User: How does this 74-residue minibinder sit on its target, a DnaD domain-containing protein from Dethiobacter alkaliphilus?

Target: MKPIDRVRGKKPERILKYVTGILYFYGVISFDGLYQILNETIEPDIDREEFQLLLDSNASLEKTPYIFKRQEDWYYDIEVADIERVLAAQKKHAEIPFRPVSEDETRLVVDEQFPRMWNNKEEAVYTWLMNKCKDVQLSIALTLEYAAEVKNGMTAEELLQKIEKQLKLGQATDEIKKMVYEFAFATPQWILKGWSAEELEKNKHQEI

Starting binder: MPPEGWGDERSVLLVKLVFALVYKFRMEGKLTEEEKRKAREYLDERLGRLPDPEESTIARVMVRQVNIAVNKSR

Structure prediction before any mutation:
């Protein structure tokens, strides 16, 4: 029996959804790191060879719905702009553990077609964009773009400058500045190992 | 009716085309395997045609939206 045939019998959809969701939170992870987390969380009946085959057969745009990429021994989310930047930033935060991510959370981020999981800060940005753009599709797309920029390490100040330039706002009001800061503060970041800055400030929802 | 100064015309077109595909899925309930393949080929081509020295963030997020929609078509 070929390895790919054995993998087909091991609930590959569940495993791929989980992996995709983990990468949504962490951005970049090694094969060994991913296999370790998989076994700690959902304990699938899959060995390393089978798991690597499953990942590599799905690490391309030819395989929907699971979009992630591989470079050398790194697997990464499609929205990651720079693997080395994410890894270097995570190394600077050695004191922060990786955010625990449940299978339910991975399912939610993988399955939502529109950002139904938006927190109230994301919804505020979307609502404000709707007022500016008068266009639902562009407002959704821009909200998603701004979140992806923060995940890639853009600071709130840098994001504000991007927004000001894109929308030709001139100098943003204090209300807009606060909205953008709170949005970035609440956005989970790969450089914070899946935590948002807000979660880290509340400090300690994490089990030791 | 794009916002004044937002992106170039090709990025707006990409957003509109992707959401047209997503809307078709929501209203019709299924995409054929050929339609899924063509959508992927189109997005792959557009990703390579949206030059950004630091990569096109908007294209990457829109590809995710297509793939979520395709996954839910089952």
């Amino acid at each position: 029996m070929k390895p790919i045939d054995r993998v087909r019998g091991k609930k590959p959809e569940r495993i791929l959804k989980y992996v995709t969701g983990i990468l949504y939170f962490y951005g970049v992870i090694s094969f060994d790191g991913l296999y370790q987390i998989l076994n700690e969380t959902i304990e699938p009946d899959i060995d390393r060879e089978e798991f690597q085959l499953l990942l590599d057969s799905n690490a391309s745009l030819e395989k929907t719905p699971y979009i992630f990429k591989r470079q050398e021994d790194w697997y990464y989310d499609i929205e990651v702009a720079d693997i080395e930047r994410v890894l270097a930033a995570q190394k600077k935060h050695a004191e922060i553990p990786f955010r625990p991510v449940s299978e339910d959370e991975t399912r939610l981020v993988v399955d939502e077609q529109f950002p139904r999981m938006w927190n109230n800060k994301e919804e505020a940005v979307y609502t404000w964009l709707m007022n500016k753009c008068k266009d639902v599709q562009l407002s959704i797309a821009l909200t998603l773009e701004y979140a992806a920029e923060v995940k890639n390490g853009m600071t709130a100040e840098e994001l504000l400058q991007k927004i000001e330039k894109q929308l030709k706002l001139g100098q943003a009001t204090d209300e807009i500045k606060k909205m953008v800061y709170e949005f970035a503060f609440a956005t989970p970041q790969w450089i914070l190992k899946g935590w948002s800055a807000e979660e880290l400030e509340k400090n300690k929802h994490q089990e030791i | 009716m794009p916002p004044e100064g937002w992106g170039d015309e090709r990025s707006v077109l990409l957003v509109k085309l992707v959401f047209a595909l997503v809307y078709k899925f929501r209203m019709e309930g299924k995409l054929t395997e050929e339609e899924k393949r063509k959508a992927r080929e189109y997005l792959d081509e557009r990703l390579g045609r949206l030059p950004d020295p630091e990569e096109s963030t908007i294209a990457r997020v829109m590809v995710r939206q297509v793939n979520i929609a395709v996954n839910k078509s089952r």

Reply: Binder helices 1 and 3 meet the target helix bearing Q137, A141 and L144. Helix 3 also reaches target D77, E79 and Q113, while the binder's opening loop lies near target Q166. All structures and outcomes here are computed, not measured.

User: Would L to M at position 47, with R to Y at position 60, make the binder better? L47 has no steady contact; R60 rests against target E79.

Reply: Probably not; it looks much worse, with no reliable placement. Losing a positive charge beside acidic E79 may contribute.

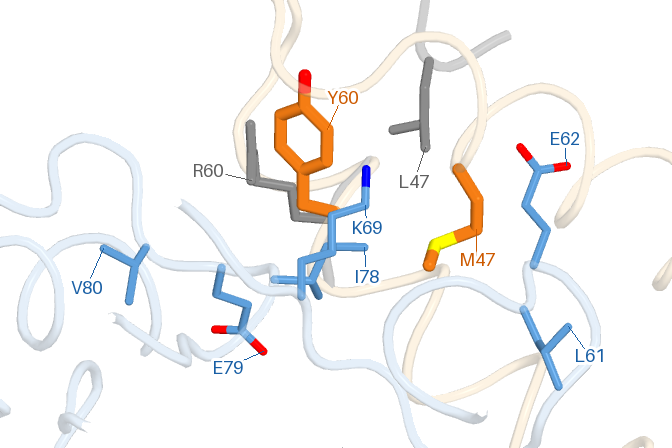
Positions 47 (L to M) and 60 (R to Y) with target L61, I78 and E79, showing old side chains gray, new ones orange and target residues blue. Throughout, dashed lines are the polar contacts of just the one model drawn; the text follows the consensus of the predictions, so the two can differ.

User: What would you expect from N to E at position 67 and I to A at position 68? The originals touch target I67 and Q113, respectively.

Reply: Probably far weaker binding. The docking becomes uncertain, perhaps because glutamate puts charge beside a hydrophobic residue while alanine offers less packing surface.

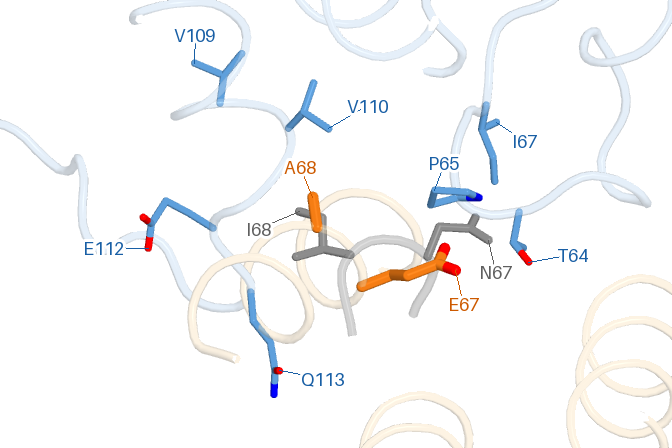
Positions 67 (N to E) and 68 (I to A) with target I67 and Q113.

User: Does G to E at position 5, with I to E at position 68, bind more tightly than the parent sequence? G5 grazes target Q166 and K168; I68 meets Q113.

Reply: No; predicted binding is much weaker, and no dependable pose emerges. Target D111 and E112 could repel a glutamate at 68.

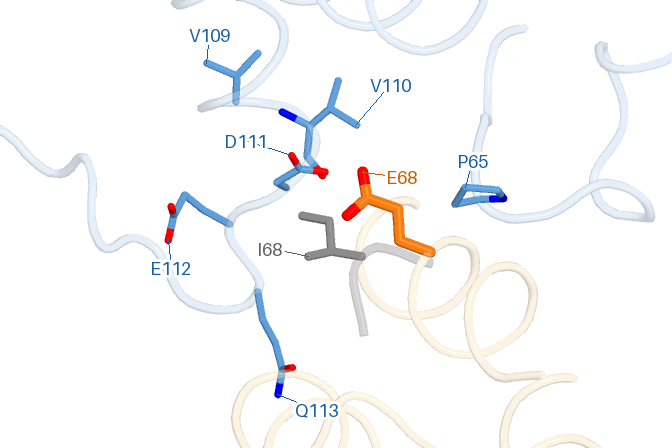
I to E at position 68, with target D111, E112 and Q113.

User: How do R to L at position 64 and I to V at position 68 affect recognition? R64 forms salt bridges with target D77 and E79; I68 touches Q113.

Reply: Predicted recognition suffers badly, leaving the placement unclear. Leucine cannot form those bridges, a plausible cause, though position 68 also shrinks.

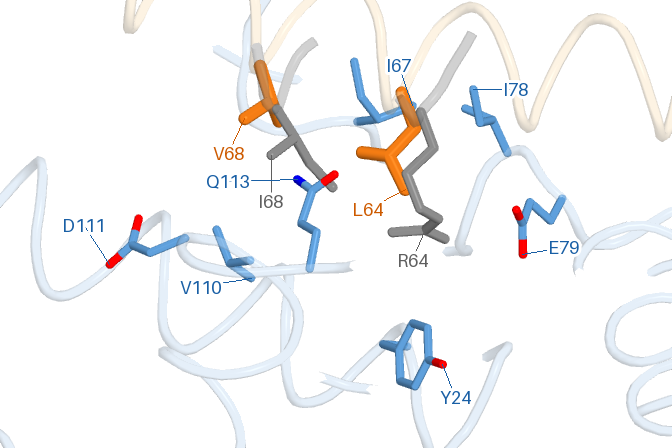
Positions 64 (R to L) and 68 (I to V) with target E79 and Q113.

User: Would R to P at position 40 and A to H at position 69 help? R40 hydrogen-bonds to target L61's backbone; A69 brushes Q113.

Reply: Probably not; this mutant looks worse and cannot be positioned reliably. Proline lacks arginine's hydrogen-bond donors and may disrupt helix 2.

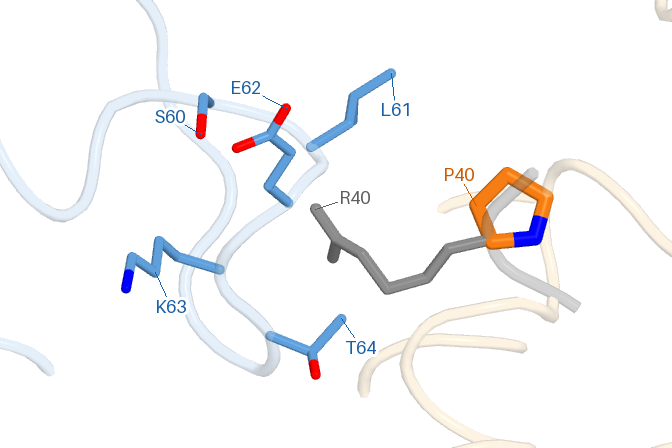
R to P at position 40, with target L61 and E62.

User: What should F to M at position 19 and R to D at position 40 do? F19 nestles against target F114, Q137 and I140; R40 bonds to L61.

Reply: Probably weaken binding greatly. The pose is unresolved; losing the aromatic ring or reversing the charge could each be responsible.

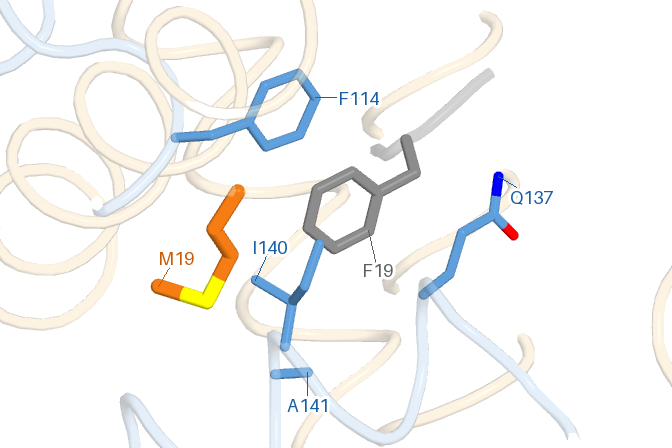
F to M at position 19, with target F114, Q137 and I140.

User: Is binding tighter with P to F at position 3 and M to W at position 62? P3 touches target C133 and L167; M62 touches A141.

Reply: No, predicted binding is essentially unchanged, so the parent sequence stays. The binder shifts: F3 meets target L138 and L142, and W62 reaches A141 and L144. Binder V15 and W6 lose contacts, possibly offsetting those gains.

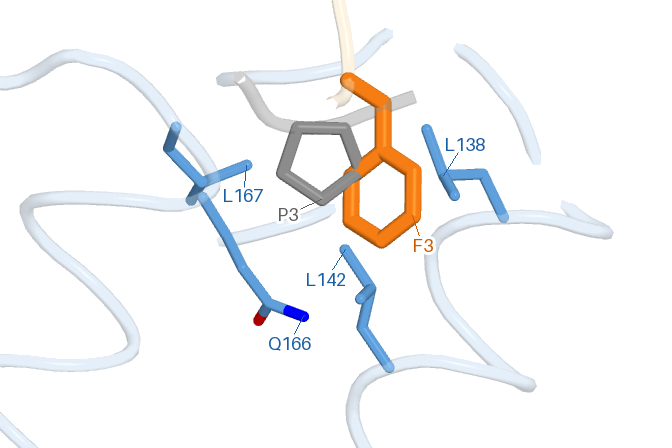
P to F at position 3, with target L138 and L142.

User: How is recognition affected by P to Y at position 3 and R to N at position 40? Again, P3 touches target C133 and L167, and R40 bonds to L61.

Reply: It is predicted to suffer, with no trustworthy pose. Asparagine may be too short to reach L61, though tyrosine's part cannot be separated.

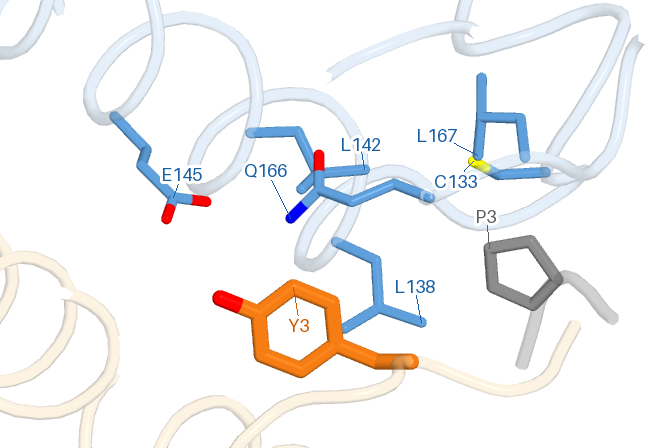
P to Y at position 3, with target C133 and L167.

User: Would F to L at position 25 and D to V at position 44 improve things? Neither original steadily touches the target.

Reply: Probably not; it looks far worse, and its docking is uncertain. Contacts don't explain this; the binder's own fold might be disturbed.

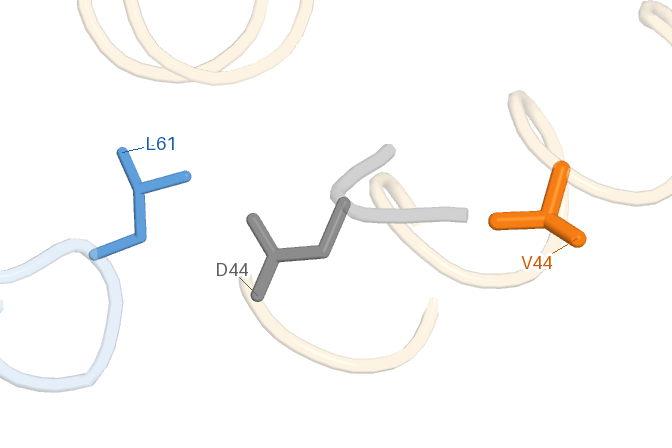
D to V at position 44, with target L61.

User: What do you expect from K to R at position 16 and K to S at position 30? K16 forms a salt bridge with target D135 and a hydrogen bond with Q137; K30 has no steady contact.

Reply: Probably stronger binding, making this the parent sequence. R16 keeps both interactions, and S30 stays clear of the target. The opening loop rearranges, with binder P3 reaching target L142 and binder E4 bonding to Q166, which may help.

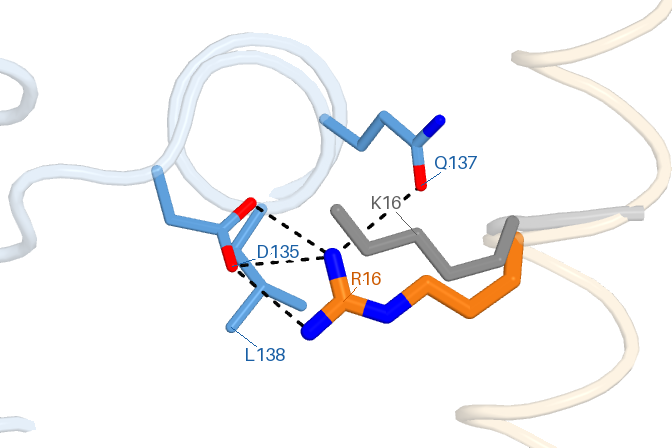
K to R at position 16, with target D135 and Q137.

User: Do R to H at position 49 and I to A at position 58 tighten binding? R49 now has a backbone hydrogen bond involving target K69; I58 lies against A141 and E145.

Reply: No; computed binding is far weaker. H49 loses that bond, and A58 keeps only E145. Two facing alanines may leave a gap that isoleucine fills.

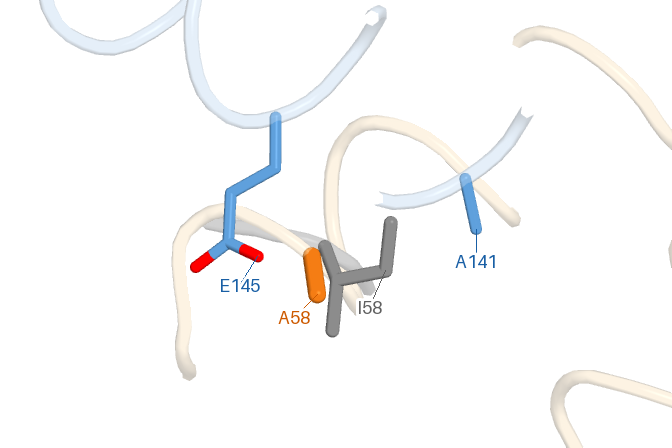
I to A at position 58, with target A141 and E145.

User: What happens to recognition with R to I at position 26 and P to I at position 51? R26 skims target F114 and P115; P51 contacts Y76 and I83.

Reply: It probably suffers. I26 picks up target Q113, but I51 has no steady contact. Proline may hold its loop in a useful shape.

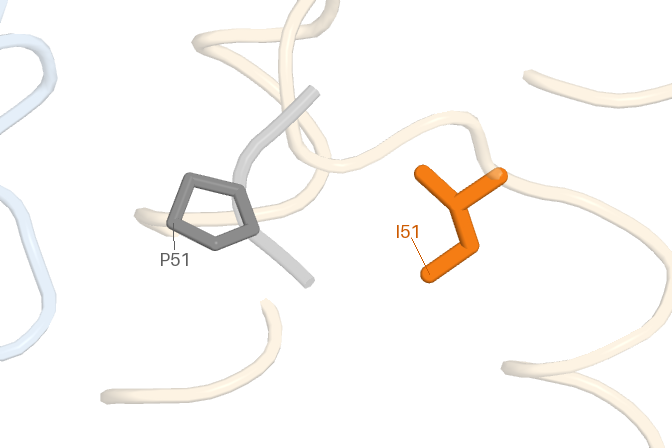
P to I at position 51.

User: Would R to N at position 60 and Q to G at position 65 be better? R60 bonds to target E79's backbone and touches A81; Q65 has a backbone hydrogen bond involving Q113 and touches F114 and L144.

Reply: Probably not; it looks much worse, without a credible pose. Both mutations shorten contacting side chains, and glycine may loosen helix 3.

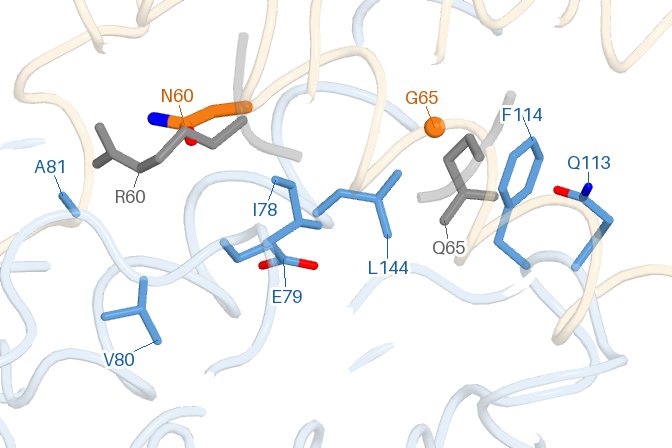
Positions 60 (R to N) and 65 (Q to G) with target E79, F114 and L144.

User: What would W to L at position 6 and A to D at position 20 do? W6 covers target L138, A141 and L142 and hydrogen-bonds to E145; A20 just reaches Q137.

Reply: Probably weaken binding. D20 gains a hydrogen bond to target Q137, but L6 only brushes L138. The lost ring likely outweighs the new bond.

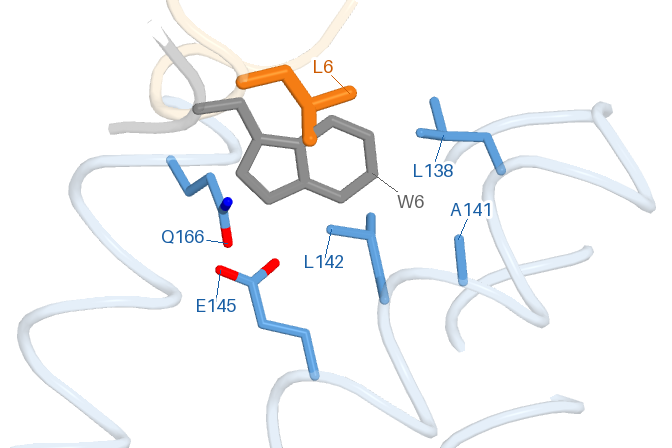
W to L at position 6, with target L138, L142 and E145.

User: Does M to L at position 1, with R to L at position 16, beat the parent sequence? M1 has no steady contact; R16 engages target D135 and Q137.

Reply: Yes, it is predicted to bind more tightly and becomes the parent sequence. Neither leucine makes steady contact, but binder Y23 gains target V136, Q137 and I140. That packing may compensate for the lost salt bridge.

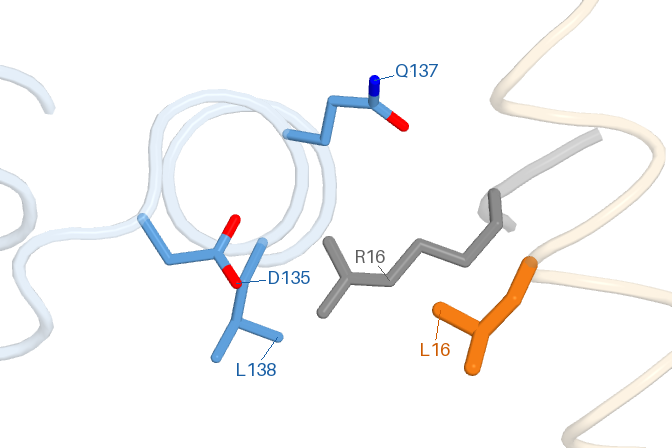
R to L at position 16, with target D135 and Q137.

User: How do V to N at position 12 and L to K at position 16 affect recognition? Neither original holds a steady contact.

Reply: Predicted recognition improves greatly, and this becomes the parent sequence. K16 restores the salt bridge with target D135, and binder E4 gains one with target K168. N12 makes no steady contact. Both bridges may help, but since leucine fares better than arginine in the previous mutant, charge at 16 is unlikely to be the whole story.

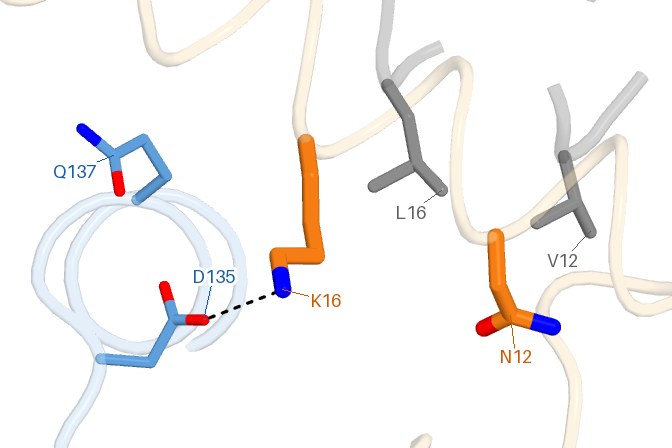
Positions 12 (V to N) and 16 (L to K) with target D135 and Q137.

User: Would E to N at position 4 and V to W at position 61 be an improvement? E4 pairs with target K168 and Q166's backbone; V61 touches L144.

Reply: Probably not; it looks far worse, with no reliable docking. Asparagine lacks the charge for K168, and tryptophan may crowd the interface.

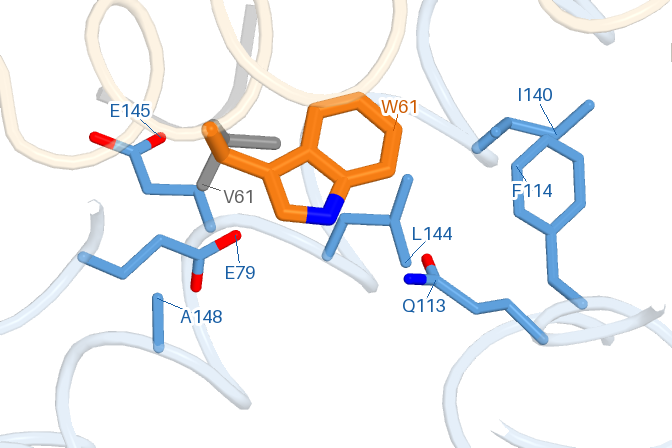
V to W at position 61, with target E79 and L144.

User: Which design is best overall, and what does this target want?

Reply: This one, predicted to bind far better than the start: LPPEGWGDERSNLLVKLVFALVYKFRMEGSLTEEEKRKAREYLDERLGRLPDPEESTIARVMVRQVNIAVNKSR

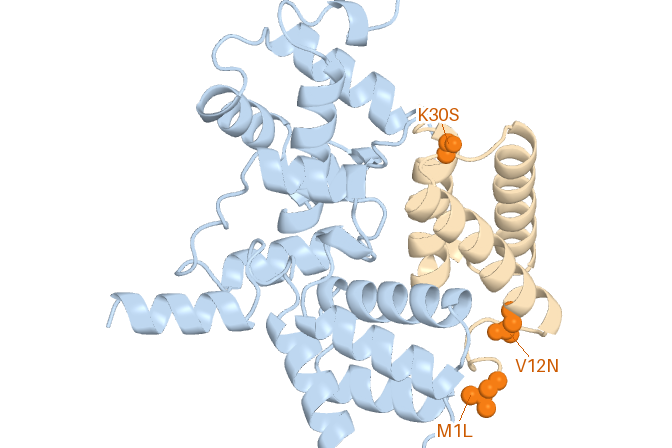
The final complex, target pale blue and binder pale orange, with side chains differing from the start as orange spheres.

It carries M to L at position 1, V to N at position 12 and K to S at position 30. None steadily touches the target, so their effect is presumably indirect. Mutations come in pairs, so individual credit remains uncertain.

The predictions favor aromatic binder residues W6, F19 and Y23, with aliphatic I58 and V61, covering the target helix from V136 to E145. Around them, they favor complementary charges: binder R60 and R64 by target E79 and D77, K72 by D111, E4 by K168, and K16 by D135, though that last bridge appears dispensable. Binder Q65 supplies a hydrogen bond to target Q113.

They disfavor shrinking W6 or I58, enlarging V61, removing the helix 3 arginines, and putting proline or glycine within helices. Binder R40 and I68 also look best left alone, since every mutant altering either is predicted to bind more weakly.